# Reading a nanobody interface, side chain by side chain

A phenylalanine sits in a strand of our target, the only large hydrocarbon ring in a site it shares with valines, a leucine and many polar side chains. The target is a gamma-glutamylcyclotransferase AIG2-like domain-containing protein from Candidatus Roizmanbacteria, and the binder is a nanobody. Every structure and binding effect we discuss is inferred by computation, and none is measured.

Here is the target: MIQYSMDPALKKVVFTFGTLYEPRITKALLGELPEYFDAELVGFSIYRGGPDQLPDKVKQDIIAHRGSLGGLTYHFAKPDDSENVITGRAWMITDLQEKILDAWERYPAWYQKQDVEVQDKQGHLKKAFVYTQDGDGDLVDLAVFERVPGGVQEYISEAKRVREDVLNHI

And here is the starting nanobody: QVQLVESGGGLVQPGGSLRLSCAASRSLSDIIYVGWYRQAPGKERESVASHTRSRDPLYADSVKGRFTISRDNAKNTVYLQMNSLKPEDTAVYYCTTLARGSASYSWGQGTQVTVSS

Predicted structure:
Amino acid sequence: MIQYSMDPALKKVVFTFGTLYEPRITKALLGELPEYFDAELVGFSIYRGGPDQLPDKVKQDIIAHRGSLGGLTYHFAKPDDSENVITGRAWMITDLQEKILDAWERYPAWYQKQDVEVQDKQGHLKKAFVYTQDGDGDLVDLAVFERVPGGVQEYISEAKRVREDVLNHI
Amino acid sequence: QVQLVESGGGLVQPGGSLRLSCAASRSLSDIIYVGWYRQAPGKERESVASHTRSRDPLYADSVKGRFTISRDNAKNTVYLQMNSLKPEDTAVYYCTTLARGSASYSWGQGTQVTVSS
């Protein structure tokens, strides 16, 4: 029996709720679809940010790629005083997959990591991390939150590019 | 940040009942999640019952129909009513909560439940 059970203590768990909730994008980014479970992150809300909070290097990279910052928005999770619950997926990932995710999220220049506990369908609290920001943004109404704005295919193409870049620089 | 004290454990025969209490140091109106966990010797800690505000309670399959989570806001206390107890329910039972605005869960010290004839 091949044991993918690489010791569970060696795998990290990442909680995703936006574009990486979508398995087609996550698979394109990580090369294979990790084991996952549906999960909820209690006590966090989703915020929307715009260009004003971007670090200068991130601004420059986006302008070089897209030509401008016009219309740019992005989402991030942050703990707050609400009773919100973010629904998402918890993915069991390897160290290499975490490096690829770090590149995707531009960690640590833009997004940060926060250790959290997520609740699975059986009510168990499981240790995970989530990419967050501590910046300002507009609170998103979870009832109308769109996980993959603009369509899946554009993100698949970008995911493959990011993955190749990481693998070529190891 | 939230202090939790469990009580109500003890020795009980199979088929018996116990009610566990979890006294919180903050108003339950500030608490968005409550949960009961248990840990038997040599086993991992497992969820028994939990309740996120504005949702139905969740129960482990092994306790559904026998255990009930509830709360009394006037006493700042969360309860676990345990009926039809079995030897496999023997464990230390822990209360956990998540307060509004916190990213970290608080845990009590645990109370021993022993089901034995």

Numbering runs sequentially along each chain, with no antibody scheme. That phenylalanine is target Phe44, and it meets the binder's Ala103. Binder Ile32 and Leu98 rest against target Val42, while binder Tyr37 and Ser47, both in the framework, hydrogen-bond to the target backbone around Gly123. Binder Arg53 and Arg100 form salt bridges with target Glu83, and binder Arg55 with target Glu40.

Each variant mutates the best nanobody so far, which we call the incumbent, and is compared with it.

## 1. Positions 100 and 105

We begin in CDR3, with arginine 100 to histidine and tyrosine 105 to valine. The predicted effect is negative. In the incumbent, Arg100 lies against target Asp81 and pairs with Glu83, while Tyr105 covers target Glu117 and Leu125. The variant cannot be placed reliably, so its contacts are unknown. Losing a charge and a broad ring could each be costly.

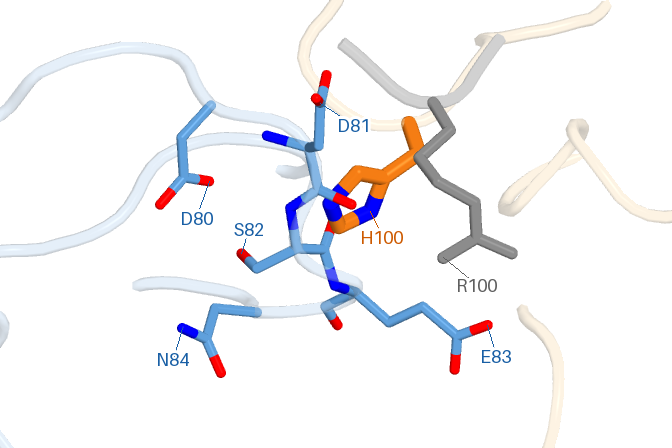
Arginine 100 to histidine, overlaid on the earlier complex near target Asp81 and Glu83, with the old side chain gray, the new one orange and target residues blue. The close-ups each come from a single predicted structure, whose polar contacts are dashed; a bond that most other predictions lack is treated as absent in the text.

## 2. Positions 29 and 99

Serine 29 to phenylalanine in CDR1, with alanine 99 to leucine in CDR3, leaves the prediction essentially unchanged. Neither position holds a lasting contact with the target before or after, so the added bulk apparently has nothing to engage. We keep the starting design.

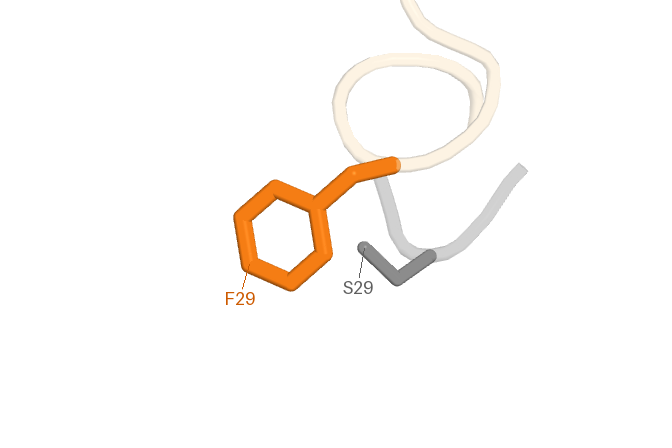
Serine 29 to phenylalanine, with no target residue near enough to draw.

## 3. Positions 33 and 50

Next come tyrosine 33 to arginine in CDR1 and serine 50 to isoleucine in CDR2. The pair is predicted to destabilize the complex severely. Tyr33 only grazes target Val42, Gln119 and Gly123, while Ser50 hydrogen-bonds to Gln119. No trustworthy arrangement emerges for the variant. Isoleucine's side chain cannot make that bond, and arginine brings charge to a partly greasy surface; either could be responsible.

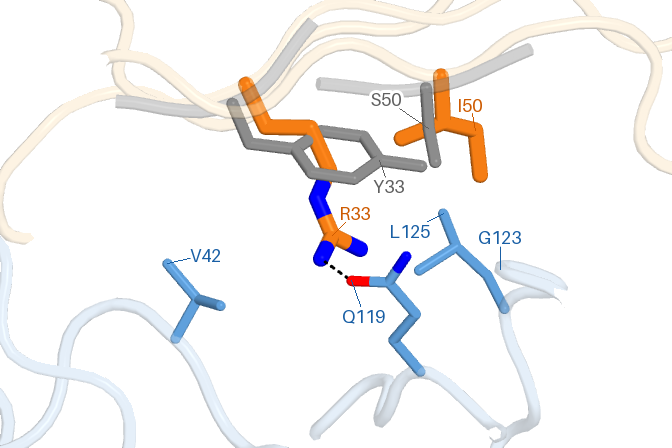
Tyrosine 33 to arginine and serine 50 to isoleucine, with target Val42, Gln119, Gly123 and Leu125.

## 4. Positions 99 and 103

Alanine 99 to valine and alanine 103 to valine, both in CDR3, give a predicted gain. Ala103 reaches only target Phe44, whereas Val103 also meets Pro79 and Gln114. Its extra methyl groups plausibly fill space beside the ring. Val99 stays clear of the target, which makes position 103 the likelier explanation, although the mutations are not separated. Both carry forward in the new incumbent.

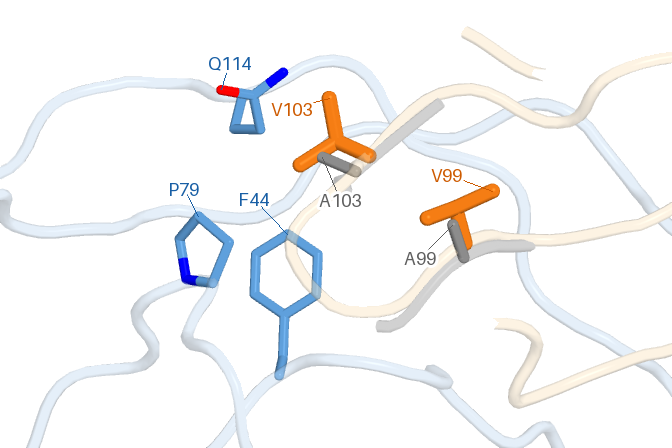
Alanine 103 to valine and alanine 99 to valine, with target Phe44, Pro79 and Gln114.

## 5. Positions 53 and 103

With arginine 53 to threonine in CDR2 and valine 103 back to alanine, the variant comes out behind in the prediction. Thr53 still touches target Glu83 but cannot form arginine's salt bridge. Ala103 keeps target Phe44 and lets go of Pro79 and Gln114. Either loss might explain the result, and the incumbent stands.

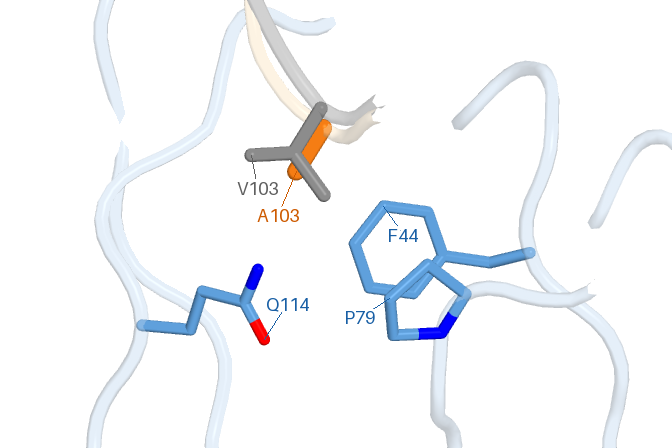
Valine 103 to alanine, beside target Phe44, Pro79 and Gln114.

## 6. Positions 52 and 96

Now take threonine 52 to isoleucine in CDR2 and threonine 96 to valine in CDR3. This combination is favored by the calculation. Thr52 contacts target Val42, and Ile52 extends to Val85 as well, a natural match of hydrocarbon to hydrocarbon. Position 96 merely brushes target Leu125 in either form. The visible change is at 52, though the credit belongs to the pair, and both join the incumbent.

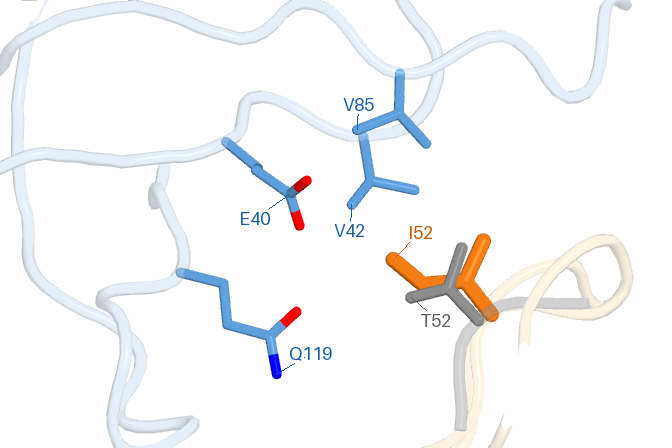
Threonine 52 to isoleucine, among target Glu40, Val42, Val85 and Gln119.

## 7. Positions 50 and 100

Serine 50 to arginine, together with arginine 100 to isoleucine, brings a predicted loss. Arg50 keeps the hydrogen bond to target Gln119, adds bonds to the backbone of Lys121 and Gln122, and leans on Gly123. Ile100 remains against target Asp81 but gives up arginine's bond to that backbone and its salt bridge with Glu83.

The neighbors shift too. Binder Tyr33 trades target Leu125 for Gln119, binder Glu46 gains target His124, and binder Arg55 gains target Val85. Meanwhile binder Ser47 loses its bond to target Gly123, and binder Ile52 leaves target Val42. The new contacts apparently fail to repay the old.

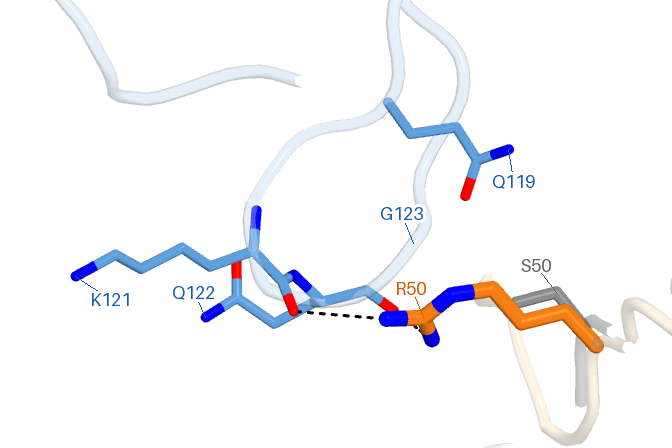
Serine 50 to arginine, with target Gln119, Lys121, Gln122 and Gly123.

## 8. Positions 53 and 104

Arginine 53 to threonine returns, this time with serine 104 to glutamate in CDR3. The variant comes out ahead in the prediction. Again Thr53 touches target Glu83 without a salt bridge, and position 104 has no persistent target contact either way, so the contacts do not explain the gain. That bridge does seem dispensable, which points toward Ala103 as the problem in variant 5. We carry both mutations forward.

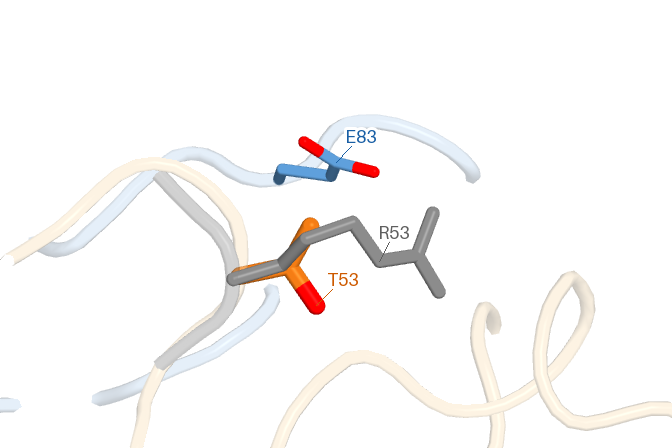
Arginine 53 to threonine, next to target Glu83.

## 9. Positions 33 and 100

For tyrosine 33 to tryptophan with arginine 100 to serine, the predicted effect is negative. By now Tyr33 hydrogen-bonds to target Gln119 and rests on Leu125; tryptophan preserves both and adds Val42. Ser100 keeps the bond to the backbone of target Asp81, and binder Gly101 gains a backbone bond with target Asp80. But arginine's packing against Asp81 and Glu83 disappears, along with its salt bridge, and that seems the likelier cost.

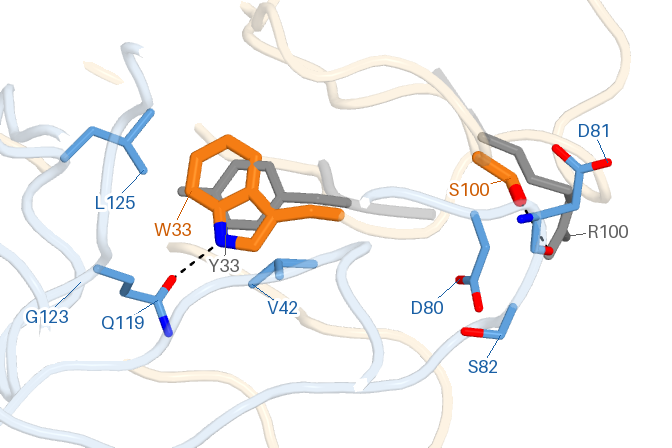
Tyrosine 33 to tryptophan and arginine 100 to serine, with target Val42, Asp81, Gln119 and Leu125.

## 10. Positions 53 and 105

Threonine 53 to histidine and tyrosine 105 to histidine produce a large predicted loss. His53 stays against target Glu83 and adds a hydrogen bond to it. His105 keeps target Leu125 but exchanges packing on Glu117 for a hydrogen bond. Exposed hydrogen bonds compete with water, so they may be poor compensation for tyrosine's larger surface, though the contacts hardly account for so steep a fall.

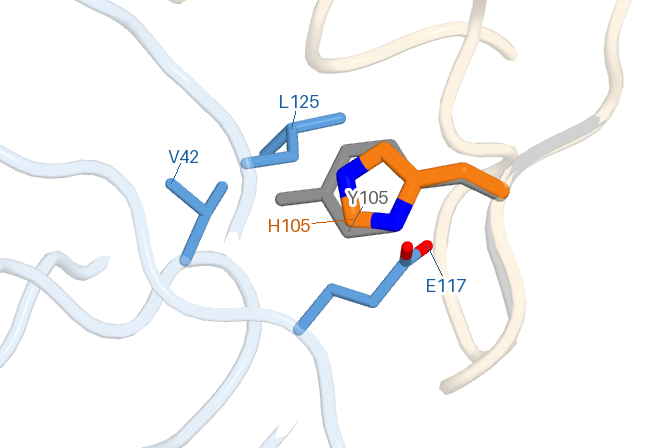
Tyrosine 105 to histidine, near target Val42, Glu117 and Leu125.

## 11. Positions 50 and 54

Within CDR2, serine 50 to asparagine and serine 54 to alanine come out about level in the prediction. Asn50 hydrogen-bonds to target Gln119 as serine does, suggesting that either small polar group can serve. Position 54 only skims target Glu83 before and after. The incumbent stays.

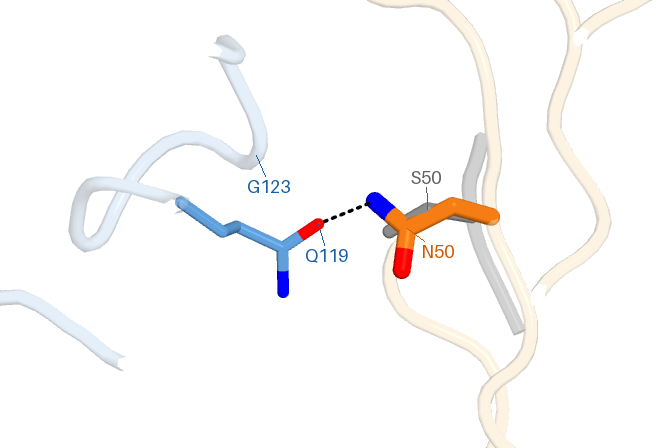
Serine 50 to asparagine, with target Gln119 and Gly123.

## 12. Positions 52 and 98

Here we have isoleucine 52 to valine and, in CDR3, leucine 98 to histidine. The calculation strongly disfavors them. Ile52 sits against target Val42 and Val85, and Leu98 against Val42; their replacements make only glancing contact. Binder Val103 also loses target Phe44. Shortening one side chain and making the other polar seems to loosen the whole hydrophobic patch.

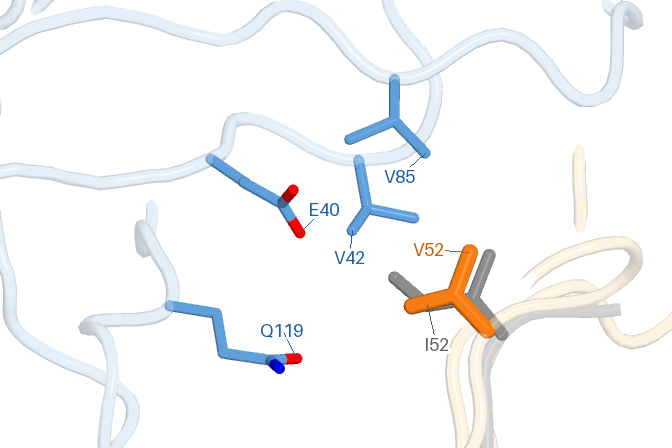
Isoleucine 52 to valine, with target Glu40, Val42, Val85 and Gln119.

## 13. Positions 96 and 101

Valine 96 to methionine and glycine 101 to serine, both in CDR3, fall far behind in the prediction. Met96, like valine, scarcely reaches target Leu125. Ser101 gains a hydrogen bond to target Asp81, where glycine only brushes Asp80 and Asp81. The contacts leave the loss unexplained. Perhaps the loop needs glycine's backbone freedom, or methionine crowds the nanobody itself.

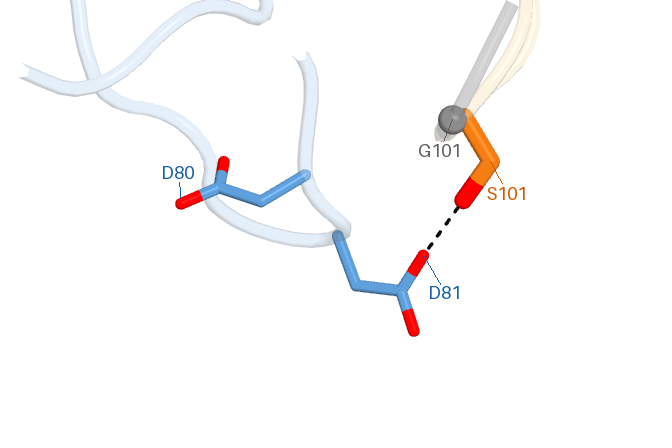
Glycine 101 to serine, beside target Asp80 and Asp81.

## 14. Positions 52 and 98

Isoleucine 52 to methionine with leucine 98 to methionine is predicted to destabilize the complex greatly. Both methionines still meet target Val42, and Met52 keeps Val85. Elsewhere, however, binder Tyr33 loses target Leu125, and binder Tyr37 its packing on target His124. Long, flexible side chains may seat the nanobody differently from branched ones.

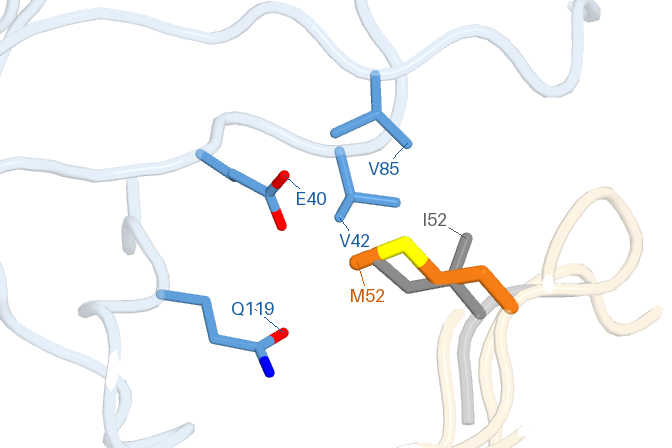
Isoleucine 52 to methionine, among target Glu40, Val42, Val85 and Gln119.

## 15. Positions 33 and 52

Tyrosine 33 to phenylalanine, paired with isoleucine 52 to leucine, is disfavored by the calculation. Lacking the hydroxyl, Phe33 lies against target Gln119 without a hydrogen bond and no longer covers Leu125. Leu52 retains target Val42 and Val85, but binder Ser47 loses its bond to the backbone of target Gly123. The missing hydroxyl or the altered branching could be to blame.

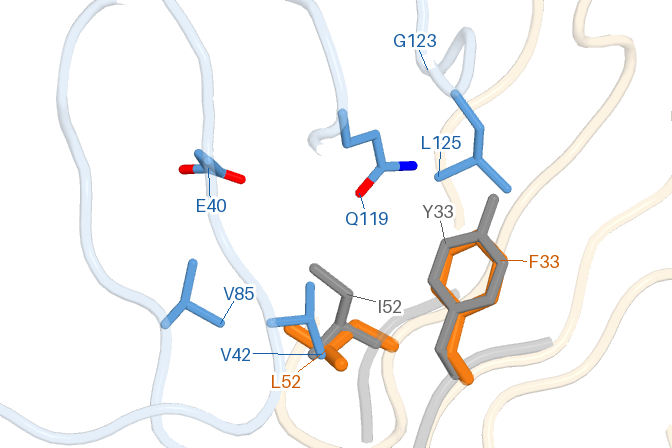
Isoleucine 52 to leucine and tyrosine 33 to phenylalanine, with target Val42, Val85, Gln119 and Leu125.

## What this target wants

The best design is variant 8, carrying Ile52, Thr53, Val96, Val99, Val103 and Glu104. It comes out far ahead of the start in the prediction, with a confidently modelled interface.

Its sequence is: QVQLVESGGGLVQPGGSLRLSCAASRSLSDIIYVGWYRQAPGKERESVASHITSRDPLYADSVKGRFTISRDNAKNTVYLQMNSLKPEDTAVYYCVTLVRGSVEYSWGQGTQVTVSS

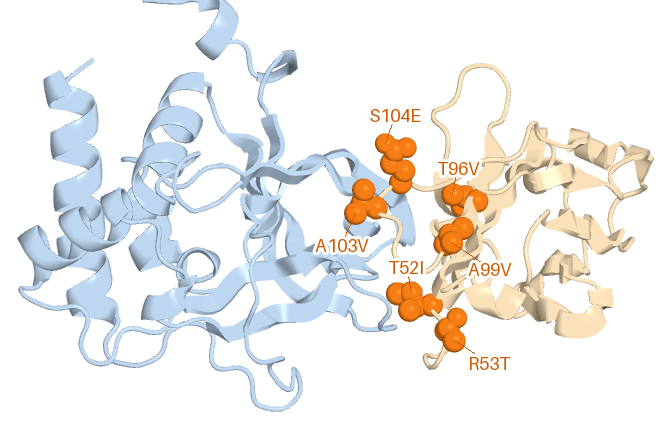
The whole final complex, with the target pale blue, the binder pale orange and side chains that differ from the start as orange spheres.

Because mutations arrive in pairs, the preferences at single positions are inferences. The predictions favor branched hydrocarbon on the target's greasy patch: binder Ile52 across Val42 and Val85, binder Leu98 alongside Ile32 on Val42, and binder Val103 against Phe44, Pro79 and Gln114.

Around that patch, they favor a long positive side chain at binder position 100 for target Asp81 and Glu83, tyrosines at binder 33 and 105 over target Leu125, and a small polar residue at binder 50 for target Gln119. Binder Tyr37, Ser47 and Arg55 hold the target backbone and Glu40 in the final model, though no variant replaces them.

The calculations argue against shortening or reshaping the binder's side chains at 52 and 98, removing the charge at 100, and probably replacing Gly101. Above all, they give little reason to chase extra hydrogen bonds at the expense of close packing.